Antibody Fv variants against an OmpR/PhoB-type domain from Peregrinibacteria

The target is an OmpR/PhoB-type domain-containing protein from unclassified Candidatus Peregrinibacteria, and the sequence used may be just one domain of it. The site is a lysine- and arginine-rich surface formed by an exposed loop, a neighboring strand and parts of two helices. Every structure and outcome described here is computed, and none rests on a binding measurement.

Target sequence: MDILDFKSFTLDLVSRKLFVSGKYIYLRNKEFSLLEYFIKNIGKVLSRTRILEEVWDRNILCPTNTVDVHVSSLRKKIKSCKNVDFIRTVPCVGYVFEKNY

Starting Fv: VH: DVQLKQSGPGLVQPSQSLSITCTVSGFSLTSYDVHWVRQSPGKGLEWLGVIWTGGSTHYNAAFISRLTISKDNSKSQVFFKMNSLQANDTGIYYCGRDTDYTALLYWGQGTSVTVSS VL: DIQMTQTTSSLSASLGDRVTISCRASQDILGFLNWYQQKPDGTVKLLIYYTSNLASGVPSRFSGSGSGTDYSLTISNLEQEDIATYFCQQDLAAPLTFGGGTKLEIK

Predicted structure:
Amino acid sequence: MDILDFKSFTLDLVSRKLFVSGKYIYLRNKEFSLLEYFIKNIGKVLSRTRILEEVWDRNILCPTNTVDVHVSSLRKKIKSCKNVDFIRTVPCVGYVFEKNY
Amino acid sequence: DVQLKQSGPGLVQPSQSLSITCTVSGFSLTSYDVHWVRQSPGKGLEWLGVIWTGGSTHYNAAFISRLTISKDNSKSQVFFKMNSLQANDTGIYYCGRDTDYTALLYWGQGTSVTVSS
Amino acid sequence: DIQMTQTTSSLSASLGDRVTISCRASQDILGFLNWYQQKPDGTVKLLIYYTSNLASGVPSRFSGSGSGTDYSLTISNLEQEDIATYFCQQDLAAPLTFGGGTKLEIK
Repeated sequence: MDILDFKSFTLDLVSRKLFVSGKYIYLRNKEFSLLEYFIKNIGKVLSRTRILEEVWDRNILCPTNTVDVHVSSLRKKIKSCKNVDFIRTVPCVGYVFEKNY
Repeated sequence: DVQLKQSGPGLVQPSQSLSITCTVSGFSLTSYDVHWVRQSPGKGLEWLGVIWTGGSTHYNAAFISRLTISKDNSKSQVFFKMNSLQANDTGIYYCGRDTDYTALLYWGQGTSVTVSS
Repeated sequence: DIQMTQTTSSLSASLGDRVTISCRASQDILGFLNWYQQKPDGTVKLLIYYTSNLASGVPSRFSGSGSGTDYSLTISNLEQEDIATYFCQQDLAAPLTFGGGTKLEIK
């Protein structure tokens, strides 16, 4: 059983459950996959193209802003009970997930 | 052309089980989650649970003791089973496909279920 | 669980009217609010997702707004085909929960 604890939120990788300050927050399939990918790459700047290829299937027919929409959603869900920002925009490149204790 | 077609019995005896099959077309069950929702006169629309692309499930706590959702990806079928039905379980049961942006963009036609003694 | 409340269960309006349907959440849902239309034949259709985004194929006379706990659906220039029941639904937290619905009738 793999439970990841980031102080303000907890992610259970087996059950796919996100808890933010003890509240169970619903993750859509791609929101979970995106968060998991960020956590596996903590501190690494990930381009929008790299994120799209790794989280969505290689033969994707998604809107061009799909990554940005899902990152926006994740930011809000992770911050729902605490004002802690784990995902930083790197302008013209992509995003990075950082542990902010 | 996304479709979710539901089958299953319309009349169920009290304390019996309800089984519904949701057969999907126009998408793969390996790419999209499927949700179950019911509509009843007493409680309106209620979310029952979801089966994710990988096969794991999450159920509404009010139903977890008697609800099982499963699927067969190769047959494009999602299976809904609920045990111990009572009169207040009477209603219309829907399967629905989520999207990357929101839940339940596509809905099945509904299965009308009457629980009578 | 997050309760969703639509205090108006039934609404009557004339063709061409502007109609607003309200929805309140029992706690802040951060804009994770969807609107569905259920026609009299039971057919359900997504109208609005994430507060204000129109689903594909939905007429622009539908719009959504709100924040925090208070959300609304607006139908401008009401048409005959808009006779339906409208449900709000939150997808911030499980279980996903719906409002009680607002039935719209045309006079």

HC and LC mark residues of the antibody's heavy and light chains, and residues without a chain label belong to the target. Numbering is sequential along each chain, with no antibody numbering scheme applied. Each variant is built on and compared with the incumbent, the best design so far.

In the starting model, LC L92 forms a backbone-to-backbone hydrogen bond with Y26 in the target loop, while HC H35 and LC L96 lie against that tyrosine. CDR-H2 reaches R16, Y24 and N29, CDR-H3 hydrogen-bonds to R28, and CDR-L1 and CDR-L2 meet the helix bearing K76.

The first variant pairs LC F32Y in CDR-L1 with LC D91N in CDR-L3, and it ranks worse. LC F32 originally rests on S73, K76 and K77, while LC D91 only grazes Y26 and K77. The variant has no reliable modelled pose, so contacts cannot tell us whether the added hydroxyl or the lost negative charge is responsible.

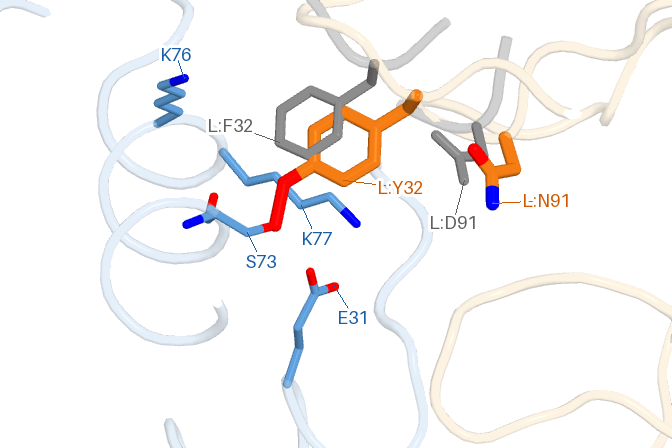
LC F32Y and LC D91N near target S73, K76 and K77, with old side chains in gray, new ones in orange and target residues in blue. The close-ups each come from a single predicted structure, whose polar contacts are dashed; the description keeps to bonds found in a majority of the models.

With LC F32G alone, predicted binding is far weaker. Glycine removes the ring that covers S73, K76 and K77, and the complex can no longer be modelled with confidence. Lysine has a long hydrocarbon stem beneath its charge, and a flat ring lying across two such stems probably helps hold the LC on this helix.

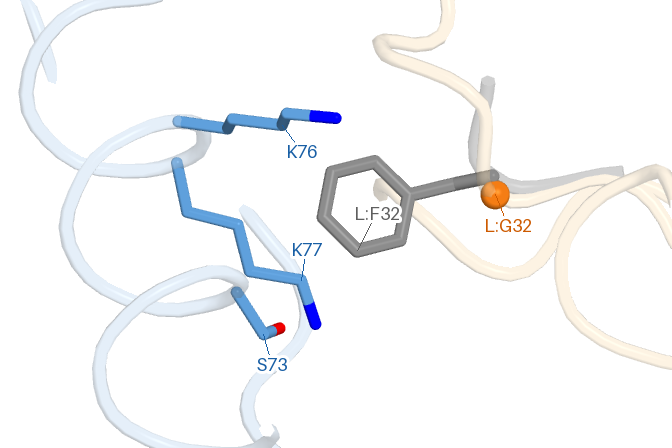
LC F32G, laid onto the earlier design's pose, beside target S73, K76 and K77.

The combination of HC S31R, HC Y101H and LC L92R is computed to be strongly unfavorable. In the incumbent, HC S31 in CDR-H1 brushes N29 and LC L92 leans on I25. HC Y101 in CDR-H3 covers P63 and V69, and hydrogen-bonds to T66 and, through its backbone, to R28. The variant's placement is uncertain. Bringing two arginines to a positive surface is a plausible cost, though no mutation is isolated.

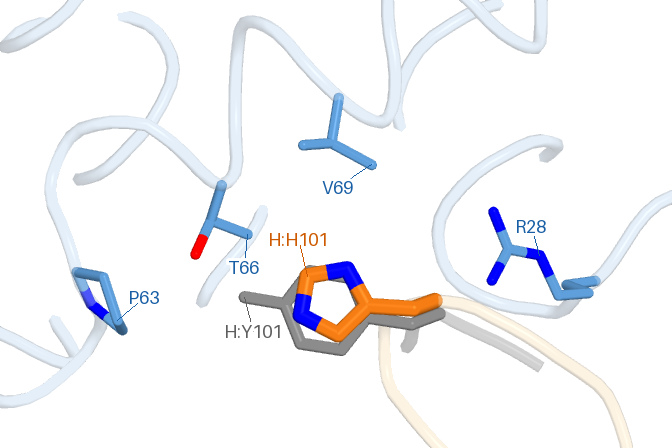
HC Y101H with target R28, P63, T66 and V69.

HC V50F, HC Y101F and LC F32V together rank far worse. They enlarge a CDR-H2 residue at the edge of Y26, remove a hydroxyl from the residue that hydrogen-bonds to T66, and shrink the side chain over K76 and K77. No dependable pose emerges. The loss of the LC ring echoes the glycine variant, but the HC mutations may also contribute.

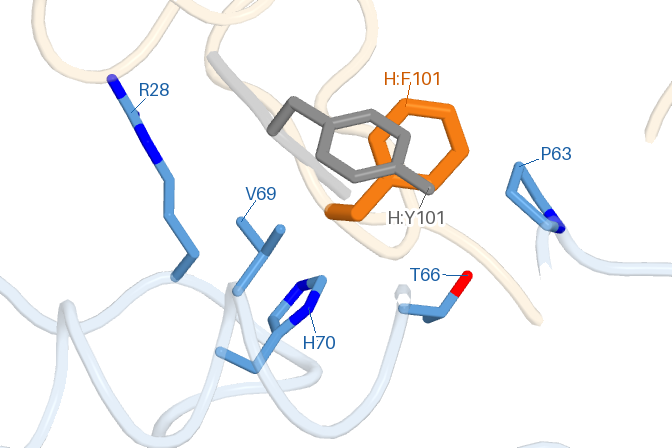
HC Y101F with target R28, P63, T66, V69 and H70.

For HC W52Y and HC H58E in CDR-H2, combined with LC A94E in CDR-L3, predicted affinity increases. HC Y52 lies against R16 as the tryptophan did, and HC E58 trades contact with Y24 for a salt bridge to K17. LC E94 gains a backbone-to-backbone hydrogen bond with Y24 and rests on Y26, where the alanine simply lay against Y24. The unchanged HC D33 also acquires a salt bridge to R16. Better charge pairing with the basic strand may explain the gain, and all three mutations enter the incumbent.

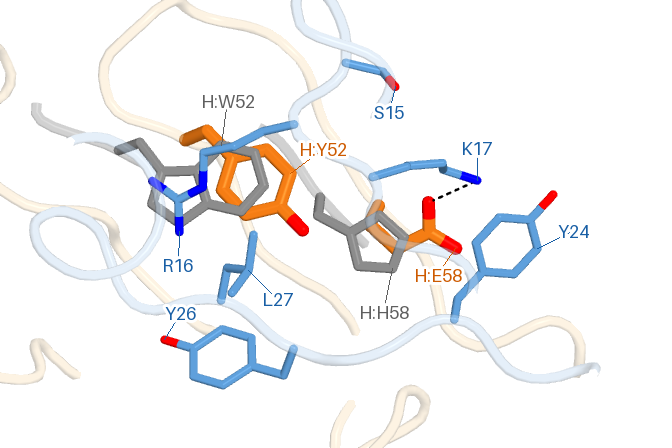
HC W52Y and HC H58E near target R16, K17, Y24 and Y26.

LC E94M, made on its own, is computed to be favorable and is carried forward. Methionine keeps the backbone hydrogen bond with Y24 and fits against both Y24 and Y26, whereas glutamate's packing involved only Y26. The glutamate had no salt bridge, so a flexible nonpolar chain appears to suit these two rings better than a charge does.

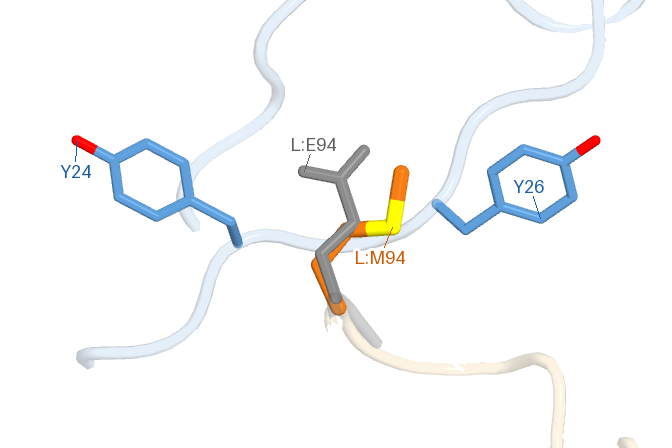
LC E94M with target Y24 and Y26.

When HC S31I, LC F32W and LC D91N are combined, predicted affinity decreases sharply. In the current incumbent, the HC S31 backbone hydrogen-bonds to N29, LC F32 still covers its helix, and LC D91 has a salt bridge to R28. Asparagine cannot supply that charge, and tryptophan may be too large for the space. Both explanations are tentative, since the model does not settle on a trustworthy arrangement.

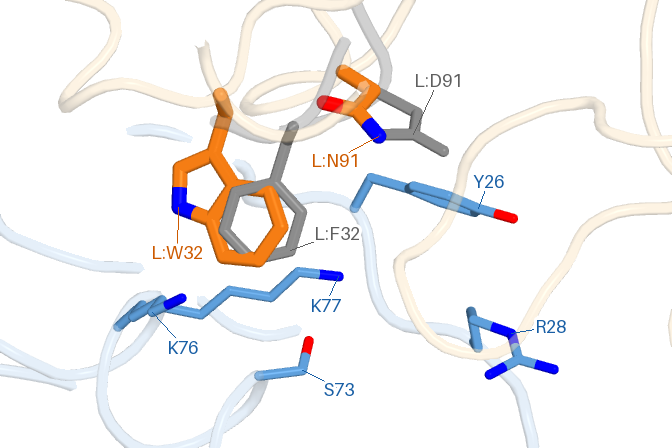
LC F32W and LC D91N near target Y26, R28, S73, K76 and K77.

A variant with HC Y52R and LC F32L ranks far worse. HC R52 gives up the tyrosine's contact with R16 and hydrogen-bonds to the L27 backbone instead, while LC L32 keeps S73 and K77 but loses K76. Nearby LC residues pick up helix contacts, yet the HC D33 salt bridge to R16 and the LC M94 backbone bond to Y24 both disappear. An arginine close to R16 may disturb the charge pairing there.

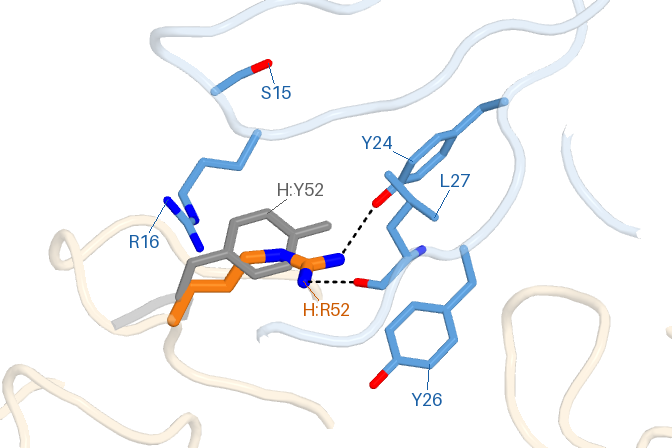
HC Y52R near target R16, Y24, Y26 and L27.

Predicted binding is much weaker with HC D100I, HC Y101L and LC L92Y. In the incumbent, HC D100 lies against K30 with a backbone hydrogen bond to H70, and HC Y101 now rests on H70. Isoleucine merely sits against H70, and leucine shifts to V69. LC Y92 preserves the contacts with I25 and Y26. Despite new polar contacts elsewhere, the HC S31 bond to N29 and the HC D33 bridge to R16 are lost, suggesting that a greasier CDR-H3 tip seats the HC less well.

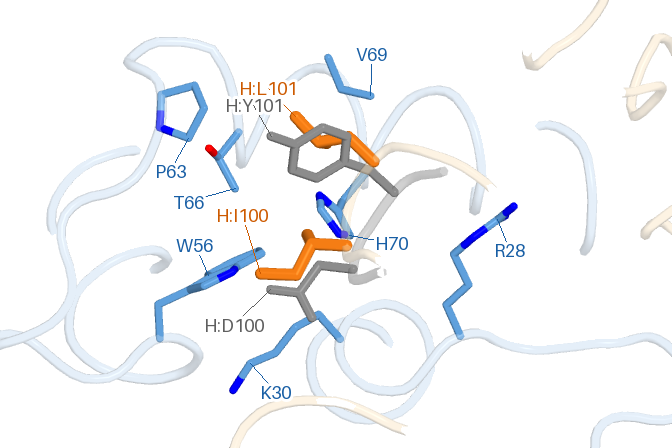
HC D100I and HC Y101L near target R28, K30, V69 and H70.

HC T99V in CDR-H3 with LC Y50H in CDR-L2 is computed to be highly unfavorable. HC residue 99 only skims R28 before and after. LC Y50 has no persistent contact in this incumbent, and histidine makes just glancing ones with R28 and S73. Farther away, HC E58 gains contact with Y24 and LC M94 loses its backbone bond to it. The local contacts do not explain so large a drop.

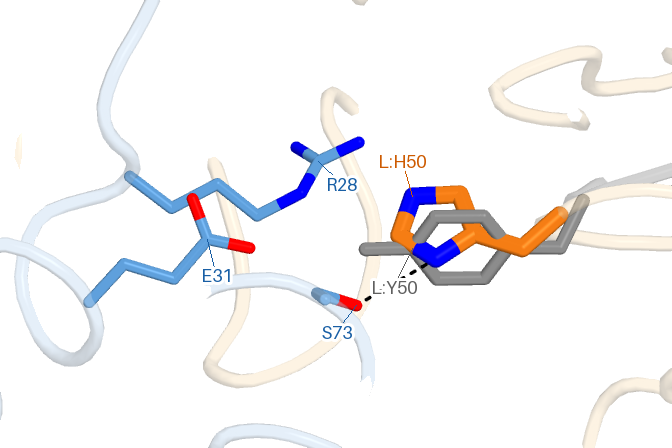
LC Y50H with target R28, E31 and S73.

Introducing HC D100Y and HC A103R into CDR-H3 gives far weaker predicted binding. HC Y100 has broader contact than the aspartate, reaching W56, I60 and C62 as well as K30. However, HC R103 puts a positive charge against R28, which alanine hardly touched, and the HC D33 bridge to R16 is lost. Repulsion and the removal of an acid may outweigh the extra packing.

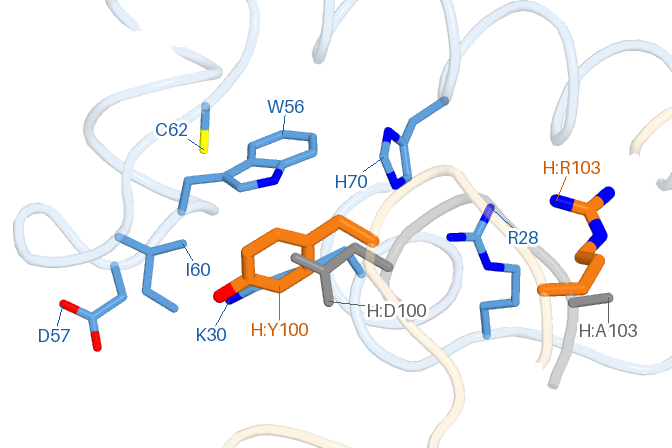
HC D100Y and HC A103R near target R28, K30, W56, I60 and C62.

The conservative pair HC D98E in CDR-H3 and LC L96F in CDR-L3 ranks much worse. HC E98 retains the hydrogen bond to Y26 and adds contact with R28, and LC F96 lies on Y26 as leucine did. The only loss seen is the packing of LC M94 on Y24. Two larger side chains may crowd Y26, but the contacts account poorly for the size of the effect.

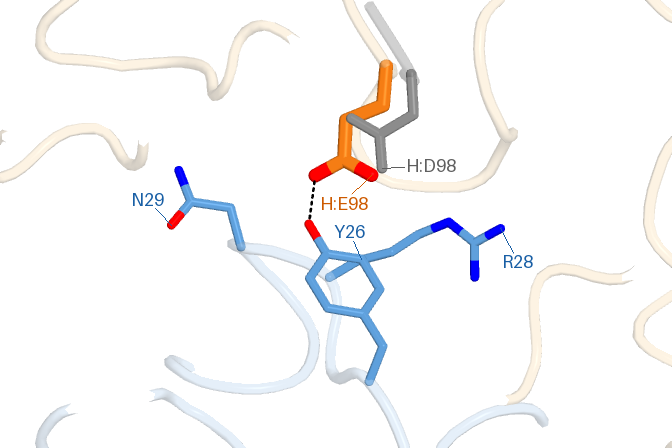
HC D98E with target Y26, R28 and N29.

With HC E58H and, in CDR-L1, LC Q27E, predicted binding is stronger. The restored histidine gives up the K17 salt bridge and lies against both K17 and Y24. LC E27 turns a marginal contact with K23 into a salt bridge. Either mutation could drive the gain, but the result shows that a well-ranked design does not require an acid at HC 58. Both join the incumbent.

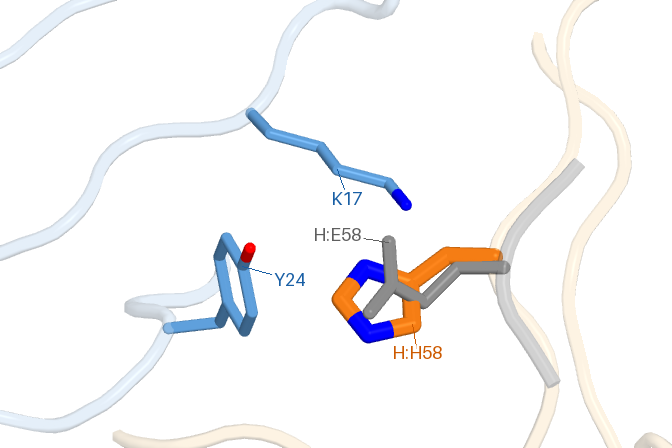
HC E58H with target K17 and Y24.

Predicted affinity decreases steeply for HC H58Y, HC T102E and LC D91Y. HC Y58 keeps Y24 but loses K17, and LC Y91 forfeits the salt bridge to R28. In CDR-H3, HC E102 forms its own bridge to R28 in place of the threonine's backbone hydrogen bond, but it also comes close to the acidic E31. HC S56 loses its bond to the S15 backbone too. The relocated charge seems a poor substitute, although the causes cannot be separated.

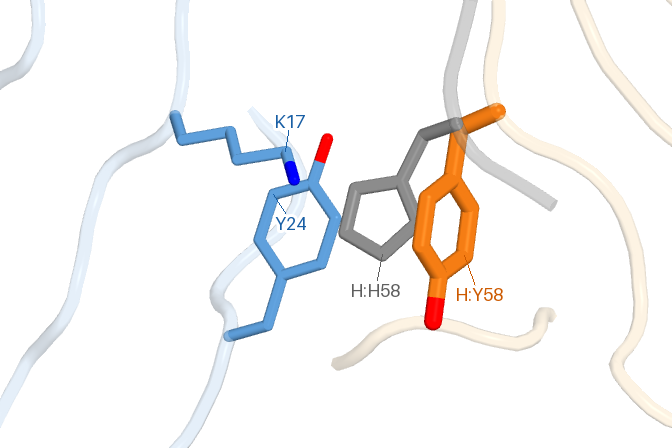
HC H58Y with target K17 and Y24.

LC M30, introduced by the single mutation LC L30M in CDR-L1, leaves predicted affinity essentially unchanged. Both side chains rest on K76, so either nonpolar residue seems adequate for covering the lysine stem. The incumbent keeps leucine.

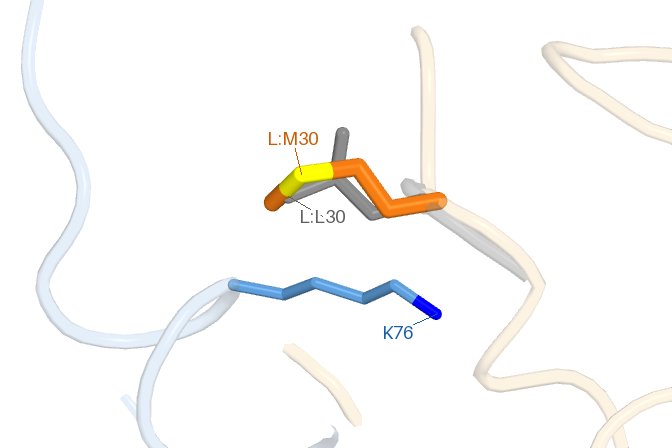
LC L30M with target K76.

Reverting CDR-H2 with HC Y52W alone ranks worse. Tryptophan retains R16 and also reaches Y26, and CDR-H3 gains contacts. In exchange, HC S56 loses its hold on S15, and HC H58 loses K17. The larger ring probably shifts CDR-H2 away from the strand, making tyrosine the better fit in this background.

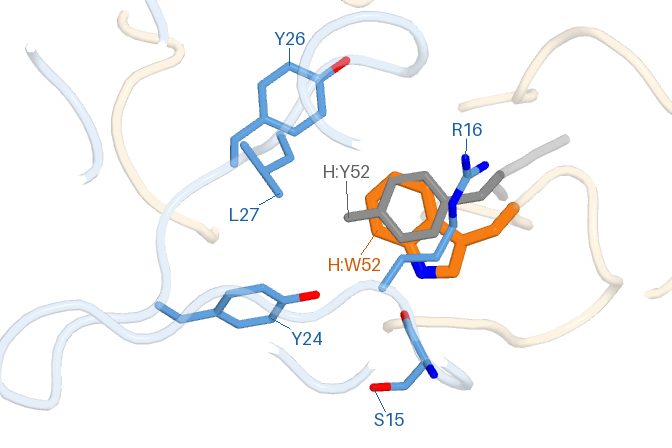
HC Y52W near target S15, R16, Y24 and Y26.

Together, HC D33E in CDR-H1, HC Y52W and LC D91S are computed to be very unfavorable. HC E33 hydrogen-bonds to the N29 backbone instead of pairing with R16, and HC W52 moves from R16 to Y26. LC S91 cannot maintain the bridge to R28. The S15 and K17 contacts vanish again, despite gains at R28, N29 and H70. The two lost salt bridges plausibly explain why the drop exceeds that of HC Y52W alone.

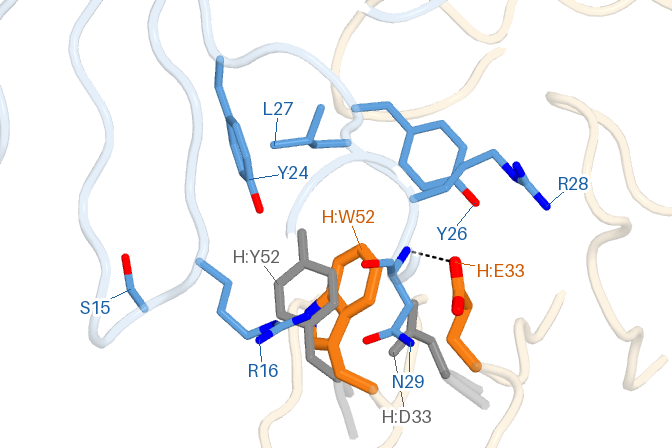
HC D33E and HC Y52W near target R16, Y26, R28 and N29.

The best design overall is the incumbent established by HC E58H and LC Q27E. It ranks far better than the start, and its interface is modelled with confidence. Its net mutations are HC W52Y, LC Q27E and LC A94M, with HC 58 back at the original histidine.

Final Fv: VH: DVQLKQSGPGLVQPSQSLSITCTVSGFSLTSYDVHWVRQSPGKGLEWLGVIYTGGSTHYNAAFISRLTISKDNSKSQVFFKMNSLQANDTGIYYCGRDTDYTALLYWGQGTSVTVSS VL: DIQMTQTTSSLSASLGDRVTISCRASEDILGFLNWYQQKPDGTVKLLIYYTSNLASGVPSRFSGSGSGTDYSLTISNLEQEDIATYFCQQDLAMPLTFGGGTKLEIK

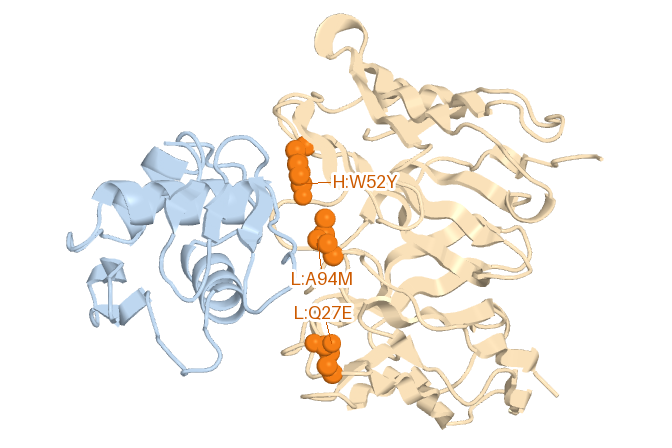
The final complex, with the target in pale blue, the Fv in pale orange and side chains that differ from the start as orange spheres.

The predictions favor a binder that grips the Y24 to R28 loop and supplies acids to the basic residues in and around it. LC L92 and LC M94 make backbone hydrogen bonds to the loop, and methionine is preferred over glutamate against its two tyrosines. HC H35, HC D98 and LC L96 complete the surroundings of Y26. The favored salt bridges join HC D33 to R16, LC D91 to R28 and LC E27 to K23, though none is tested in isolation.

On either side, the models favor rings against long basic side chains: tyrosine at HC 52 on R16, histidine at HC 58 on K17, and phenylalanine at LC 32 on K76 and K77. LC 30 accepts leucine or methionine, while HC D100 and HC Y101 hold CDR-H3 against K30 and H70. Single mutations argue against glycine at LC 32 and tryptophan at HC 52. Combined variants argue, less directly, against other replacements of LC F32, added arginines, loss of the LC D91 charge, changes to the CDR-H3 tip and extra bulk around Y26.